A tryptophan in a surface loop is the most distinctive residue of this site, which lies on an F5/8 type C domain-containing protein from Scleractinia, the stony corals. Every structure and every verdict on binding here comes from computation, not experiment.

Target sequence, possibly a single domain of the protein: MQSGKIRDNQLTASSHAKHFEAFKARLHGQSCWRSVQNDTGEFLEINFSSQKTYVNGISTQGDPQADNWTQQYYVAYYWGSVWKNLTQAYIEDVKIFQGNWDRTSTIIHPLEQRFYATAVRIYPLKWHGNIALRLELYSC

Starting binder, a helical minibinder of 63 residues: GITLWEFIDELTEEERREFGRRVLPNPAELDEEMTREMTREEIYRIAEERGLDLRERVERRRA

In silico complex, binder last:
Amino acid sequence: MQSGKIRDNQLTASSHAKHFEAFKARLHGQSCWRSVQNDTGEFLEINFSSQKTYVNGISTQGDPQADNWTQQYYVAYYWGSVWKNLTQAYIEDVKIFQGNWDRTSTIIHPLEQRFYATAVRIYPLKWHGNIALRLELYSC
Amino acid sequence: GITLWEFIDELTEEERREFGRRVLPNPAELDEEMTREMTREEIYRIAEERGLDLRERVERRRA
């Protein structure tokens, strides 16, 4: 994503507030994605255009312009024609990621459970202010 | 008790930056520590051990 190889139309969301579209969720950008409602079940999606991608890390930032950030989230990925929730290593529980606590810090999670996917979704669970995300996925 | 997430929400922007820099663990340690139930006294003590004195500032705002 930070490399510019993912096009704007490859970033989508369950919803977005006016001027906070999914494509604005680029790490280090001047804006962010915000959902229309502050509800669990909202998500930001990255689609790899059917290209198999091995994901090994995730980083997030909050809203650079106001006190909005996602504090906790979980991850789903599309593989084998189904969506799967990313789980903790060696157990079936969904991995809950601890995210951001301010506007600008980059919180980086190298993945214990790396996965292949053609698409990834980030589902916010807890937030300060409004749901807001900037995002980078890391692959090899 | 409270979690670190609940405590952080009470801080100012500057205090959050200092707390994140001095107190919060590296990404490998964030998972369980951020959601563990703690007391405010425990959190103040941890911050003080890391050179960040929040007790008076936070307690004054809560009074």

That tryptophan is the target's Trp101, and the binder's Trp5, Ile8 and Leu24 start out resting against it. Nearby, the target offers aromatic rings, glutamines and a few charges. Each mutant is built on the best design so far, the parent sequence, and compared with it.

## Positions 17 and 24

After placing methionine instead of Arg17 and lysine instead of Leu24, how well does this binder bind?

Prediction: probably less well than before, so the parent sequence stays.

In the parent, Arg17 of helix 2 only grazes the target's Asp102, while Leu24, in a loop, lies against the target's Trp101. The mutant cannot be placed on the target reliably. Lysine may be a poor exchange for hydrophobic packing, but neither substitution is tested alone.

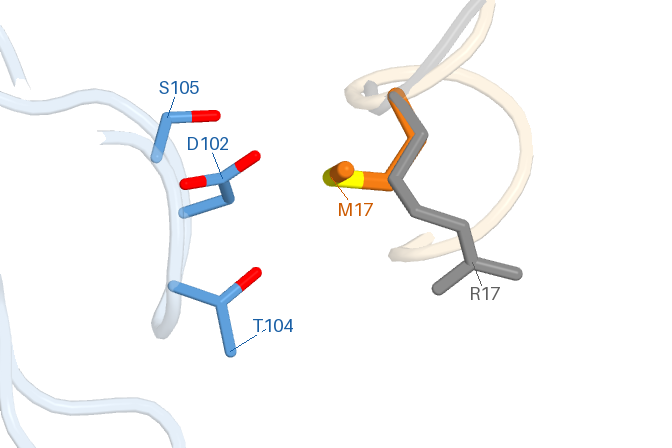
Methionine (orange) in place of Arg17 (gray), overlaid on the parent's pose, with the target's Asp102, Thr104 and Ser105 in blue. The close-ups each come from a single predicted structure, whose polar contacts are dashed; the description keeps to bonds found in a majority of the models.

## Positions 27 and 32

With alanine in place of Pro27 and arginine in place of Glu32, is binding tightened or loosened?

Prediction: tightened, by the look of it. This becomes the parent sequence.

Both sit in helix 3. Pro27 hardly reaches the target's His109, whereas alanine settles against it, perhaps because a small side chain lets the helix approach. Position 32 has no lasting target contact either way, though its charge reversal could still contribute.

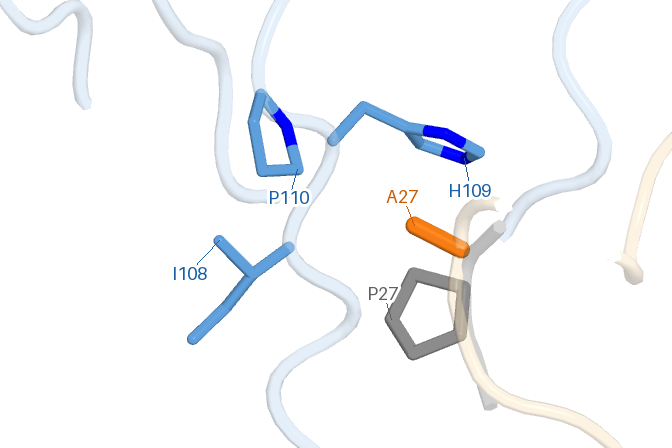
Alanine in place of Pro27, beside the target's Ile108, His109 and Pro110.

## Position 31

Is asparagine in place of Asp31 affinity-enhancing, affinity-reducing or affinity-neutral?

Prediction: strongly affinity-reducing. The parent keeps Asp31.

This helix 3 aspartate forms a salt bridge with the target's Lys95. Asparagine has nearly the same shape but no charge, and no dependable binding arrangement emerges. The negative charge therefore seems to be what matters.

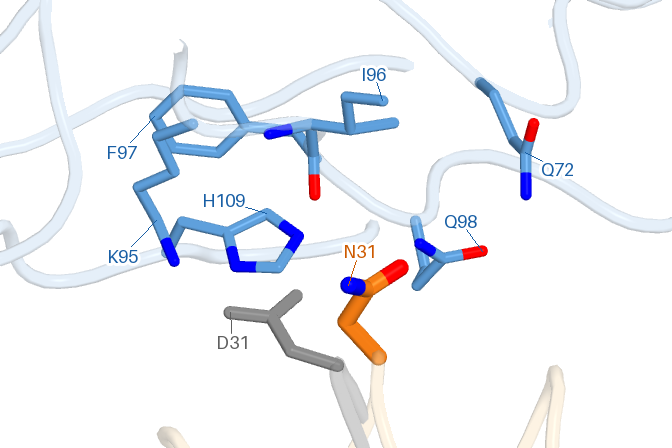
Asparagine in place of Asp31, overlaid on the parent's pose near the target's Lys95, Gln98 and His109.

## Position 20

Would you expect isoleucine in place of Gly20 to loosen the binder's hold?

Prediction: yes, it loosens, and the substitution is dropped.

Gly20, in helix 2, just brushes the target's Trp101. With isoleucine, the binder's placement becomes uncertain. Glycine has no side chain, so it may leave room that a branched residue would crowd.

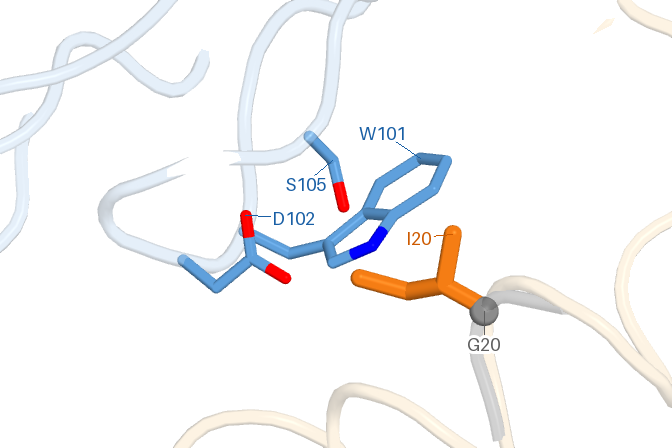
Isoleucine in place of Gly20, overlaid on the parent's pose beside the target's Trp101, Asp102 and Ser105.

## Position 9

Would glutamate in place of Asp9 make a stronger or a weaker candidate?

Prediction: neither; it seems equivalent, and Asp9 stays.

From helix 1, the parent's aspartate hydrogen-bonds to the target's Gln71. The longer glutamate keeps that bond and also reaches the target's His128. An added hydrogen bond need not pay, possibly because water is an equally good partner.

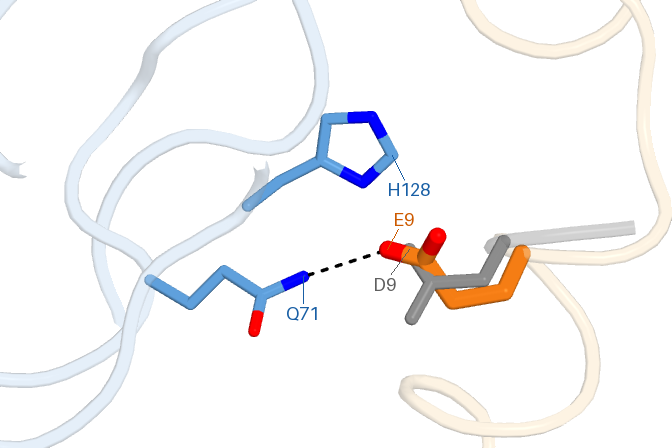
Glutamate in place of Asp9, with the target's Gln71 and His128.

## Position 5

Is leucine in place of Trp5 worth having?

Prediction: probably not; binding is expected to fall sharply. Trp5 stays.

This helix 1 tryptophan lies against the target's Gln71, Gln98, Asn100 and Trp101, and hydrogen-bonds to Gln98. The leucine mutant finds no convincing position. Leucine is hydrophobic too, but lacks the broad ring and hydrogen-bond donor that this spot appears to need.

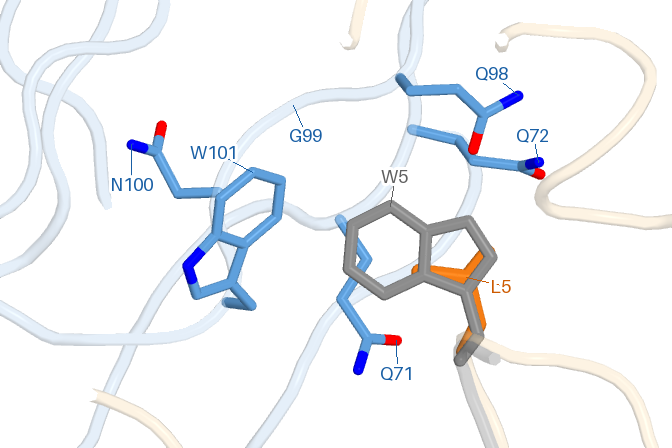
Leucine in place of Trp5, among the target's Gln71, Gln98, Asn100 and Trp101.

## Positions 9 and 31

With histidine in place of Asp9 and tyrosine in place of Asp31, how well does the binder bind?

Prediction: probably far less well. Neither is kept.

The parent's aspartates engage the target's Gln71 and Lys95, respectively, and the mutant has no trustworthy placement. Losing the charge at position 31 could suffice, as it does with asparagine, so we learn little about histidine.

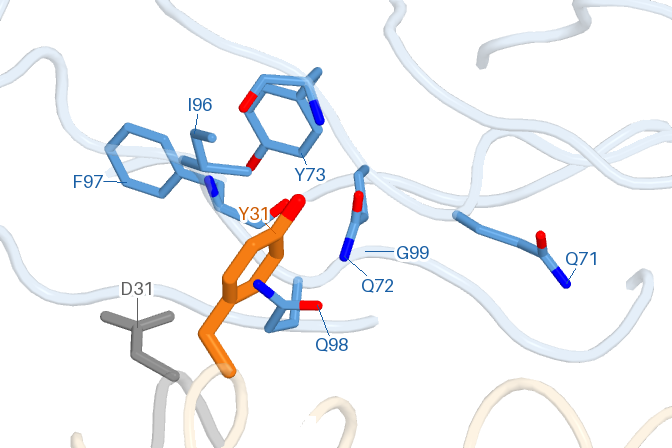
Tyrosine in place of Asp31, overlaid on the parent's pose near the target's Gln72, Phe97 and Gln98.

## Positions 9 and 30

Do arginine in place of Asp9 and valine in place of Leu30 tighten or loosen binding?

Prediction: they loosen it greatly, by the look of it. The parent stands.

Asp9 bonds to the target's Gln71, and Leu30 of helix 3 leans on the target's Trp101. The mutant's position is unresolved. Arginine reverses a charge, while valine is shorter than leucine and less suited to helices; either could be responsible.

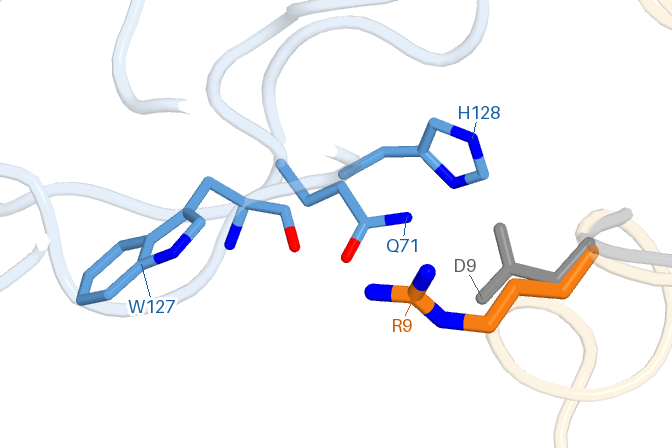
Arginine in place of Asp9, overlaid on the parent's pose beside the target's Gln71, Trp127 and His128.

## Positions 5, 13 and 34

How would you categorise the effect on affinity of leucine in place of Trp5, tyrosine in place of Glu13 and asparagine in place of Met34?

Prediction: strongly affinity-reducing. None is carried forward.

In the parent, Glu13 of helix 2 sits near the target's like-charged Asp67 but pairs with its Arg103. Met34 of helix 3 rests on the target's Gln98. No reliable complex emerges, and since leucine at position 5 is damaging alone, the other substitutions cannot be judged.

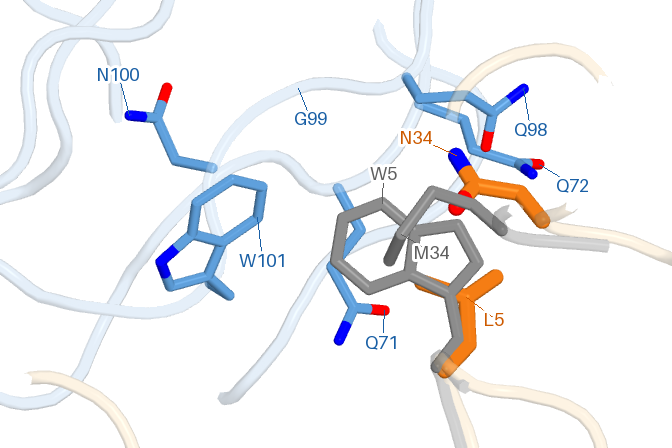
Leucine in place of Trp5 and asparagine in place of Met34, overlaid on the parent's pose near the target's Gln98 and Trp101.

## Position 16

Would you expect tryptophan in place of Arg16 to loosen the hold?

Prediction: yes, and by a wide margin. Arg16 stays.

Reaching from helix 2, the arginine lies against the target's Trp69 and Trp101 and hydrogen-bonds to the latter's backbone. The mutant has no settled placement. A rigid ring presumably cannot copy a flexible, positively charged side chain that both suits aromatic neighbours and reaches the backbone.

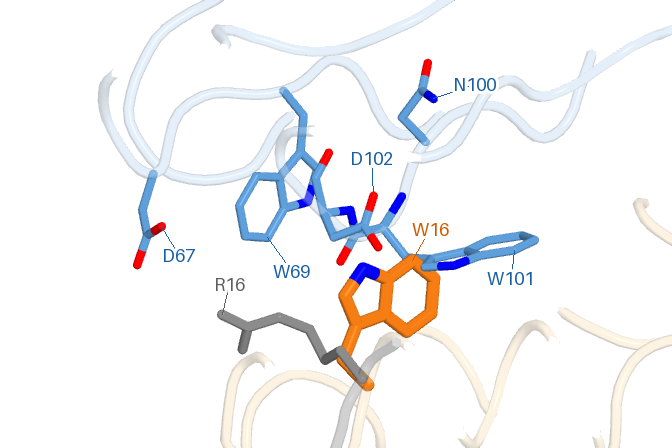
Tryptophan in place of Arg16, overlaid on the parent's pose beside the target's Asp67, Trp69 and Trp101.

## Positions 9, 35 and 46

Do tyrosine in place of Asp9, aspartate in place of Thr35 and arginine in place of Ile46 make a stronger or a weaker candidate?

Prediction: stronger, it seems. All three enter the parent sequence.

Tyrosine keeps the hydrogen bond to the target's Gln71, adds one to its Trp69, and packs against both and its His128. In a binder loop, Thr35 only skims the target's Gln72 and Gln98, whereas aspartate hydrogen-bonds to both. Position 46, in helix 4, makes no lasting target contact before or after. The binder's Trp5 stops packing against Gln98, but the new contacts plausibly outweigh that; the credit cannot be divided.

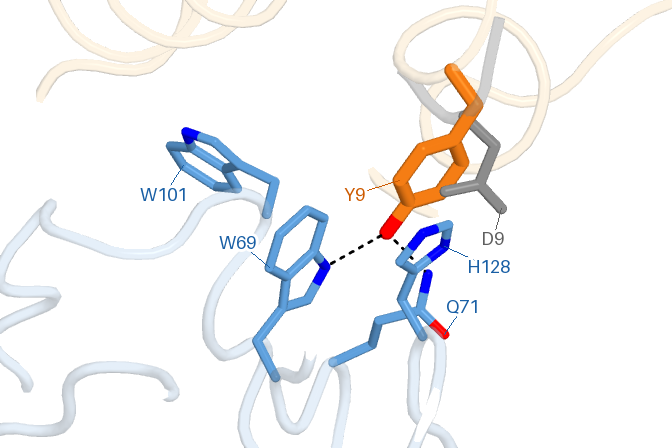
Tyrosine in place of Asp9, with the target's Trp69, Gln71, Trp101 and His128.

## Position 37

Is arginine in place of Glu37 worth having?

Prediction: probably, yes; a large gain in binding is expected. This becomes the parent sequence.

Neither residue at this loop position keeps in touch with the target, so the contacts do not explain the result. The charge reversal might act on the binder's own shape or at longer range.

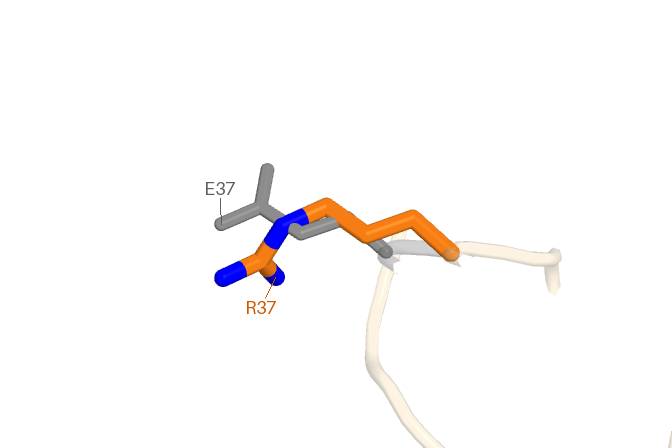
Arginine in place of Glu37, with no target residue close enough to be drawn.

## Positions 9 and 27

With arginine in place of Tyr9 and asparagine in place of Ala27, how well does the binder bind?

Prediction: probably much less well. The parent is retained.

The binder docks differently. Position 9 leaves the target's Trp69, Gln71 and His128 for its Pro110, close to its like-charged Arg114. Position 27 trades packing on the target's His109 for a backbone hydrogen bond to its His28. These new contacts apparently cannot replace the old fit.

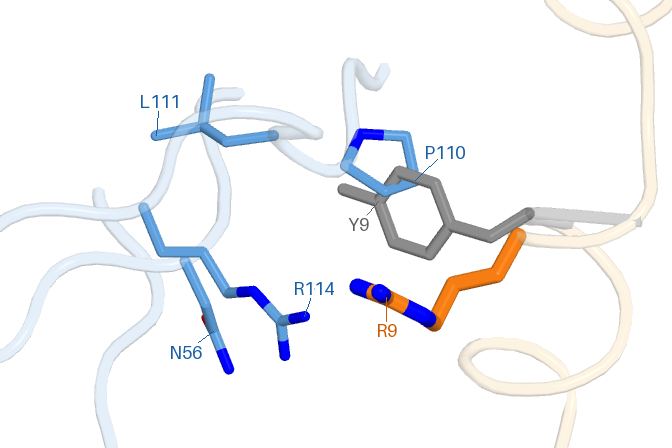
Arginine in place of Tyr9, with the old binder overlaid on the new pose near the target's Pro110, Leu111 and Arg114.

## Positions 27, 30 and 32

With leucine in place of Ala27, glutamine in place of Leu30 and glutamate in place of Arg32, is binding tightened or loosened?

Prediction: much loosened, by the look of it. All are discarded.

In the parent, Ala27 meets the target's His109, Leu30 covers its Gln98 and Trp101, and Arg32 has no steady partner on it. The mutant cannot be positioned with confidence. Crowding at position 27 and polarity at position 30 are both plausible causes.

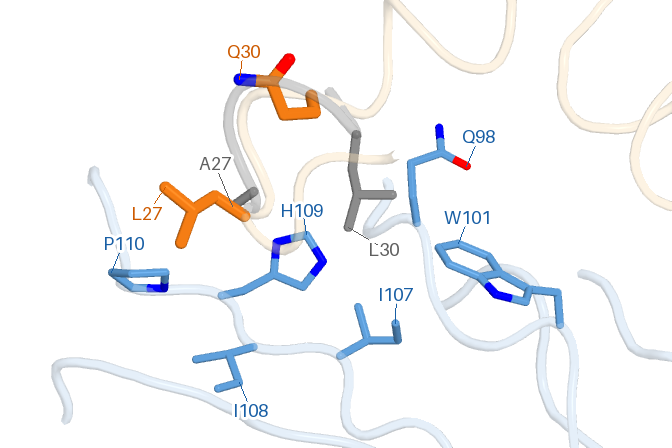
Glutamine in place of Leu30 and leucine in place of Ala27, overlaid on the parent's pose near the target's Gln98, Trp101 and His109.

## Positions 9 and 17

Are alanine in place of Tyr9 and lysine in place of Arg17 together affinity-enhancing, affinity-reducing or affinity-neutral?

Prediction: affinity-reducing. The parent stays.

Alanine gives up tyrosine's contacts with the target's Trp69, Gln71 and His128. Lysine packs against the target's Asp102 and hydrogen-bonds to its Thr104, both of which arginine only grazes. The likeliest reading is that losing the ring costs more than lysine returns.

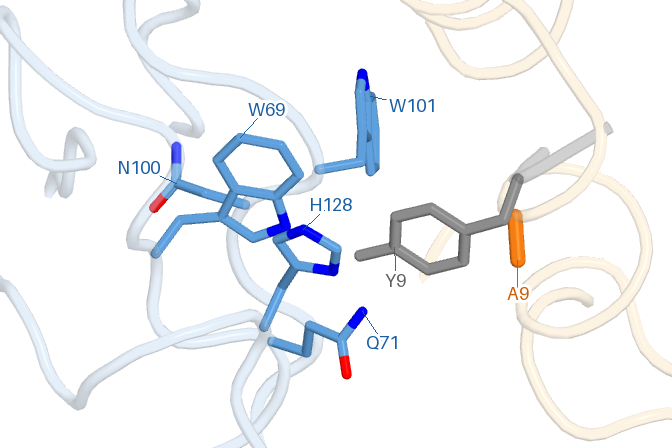
Alanine in place of Tyr9, with the target's Trp69, Gln71 and His128.

## Positions 16 and 30

Would you expect proline in place of Arg16 and arginine in place of Leu30 to loosen the hold?

Prediction: yes, severely. Neither is adopted.

Both original side chains lie against the target's Trp101, and the mutant yields no credible placement. Proline cannot reproduce arginine's hydrogen bond and may distort helix 2, while arginine puts a charge where leucine supplies hydrophobic packing.

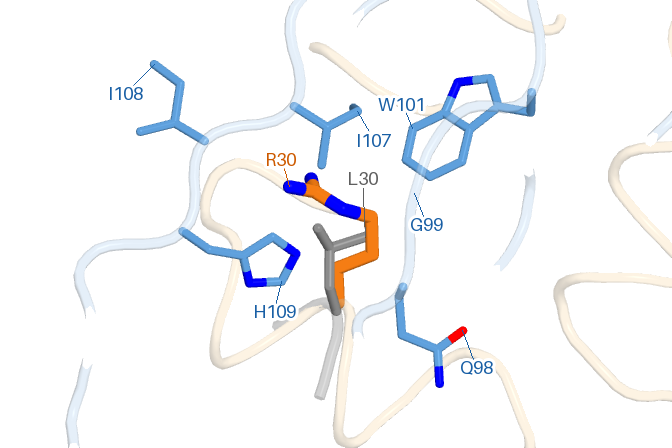
Arginine in place of Leu30, overlaid on the parent's pose near the target's Gln98, Trp101 and His109.

## What the target wants

The best design carries Tyr9, Ala27, Arg32, Asp35, Arg37 and Arg46. It is predicted to bind far better than the starting binder, with a confidently modelled interface.

Its sequence: GITLWEFIYELTEEERREFGRRVLPNAAELDREMDRRMTREEIYRRAEERGLDLRERVERRRA

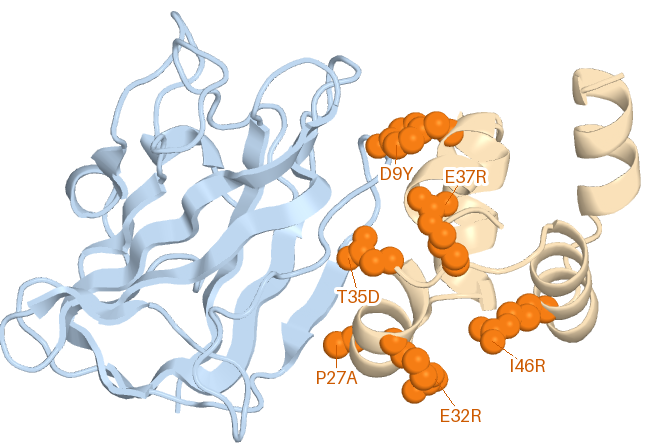
The final complex, with the target pale blue, the binder pale orange and side chains that differ from the start as orange spheres.

The predictions favor surrounding the target's Trp101 with the binder's Trp5, Ile8, Arg16, Leu24, Leu30 and Met34. Single substitutions give the clearest support for a large, hydrogen-bonding ring at position 5, arginine at 16, glycine at 20 and a negative charge at 31, facing the target's Lys95. They also favor arginine at 37, for reasons the contacts leave open.

On evidence from combined substitutions, the predictions favor tyrosine at position 9 against the target's Trp69, Gln71 and His128, a small residue at 27 against its His109, and aspartate at 35 between its Gln72 and Gln98.

They argue against shrinking Trp5, neutralising Asp31, or putting bulk at position 20 or a rigid ring at 16. More tentatively, they discourage arginine at position 9 and polar or charged replacements for the leucines that flank the target's Trp101.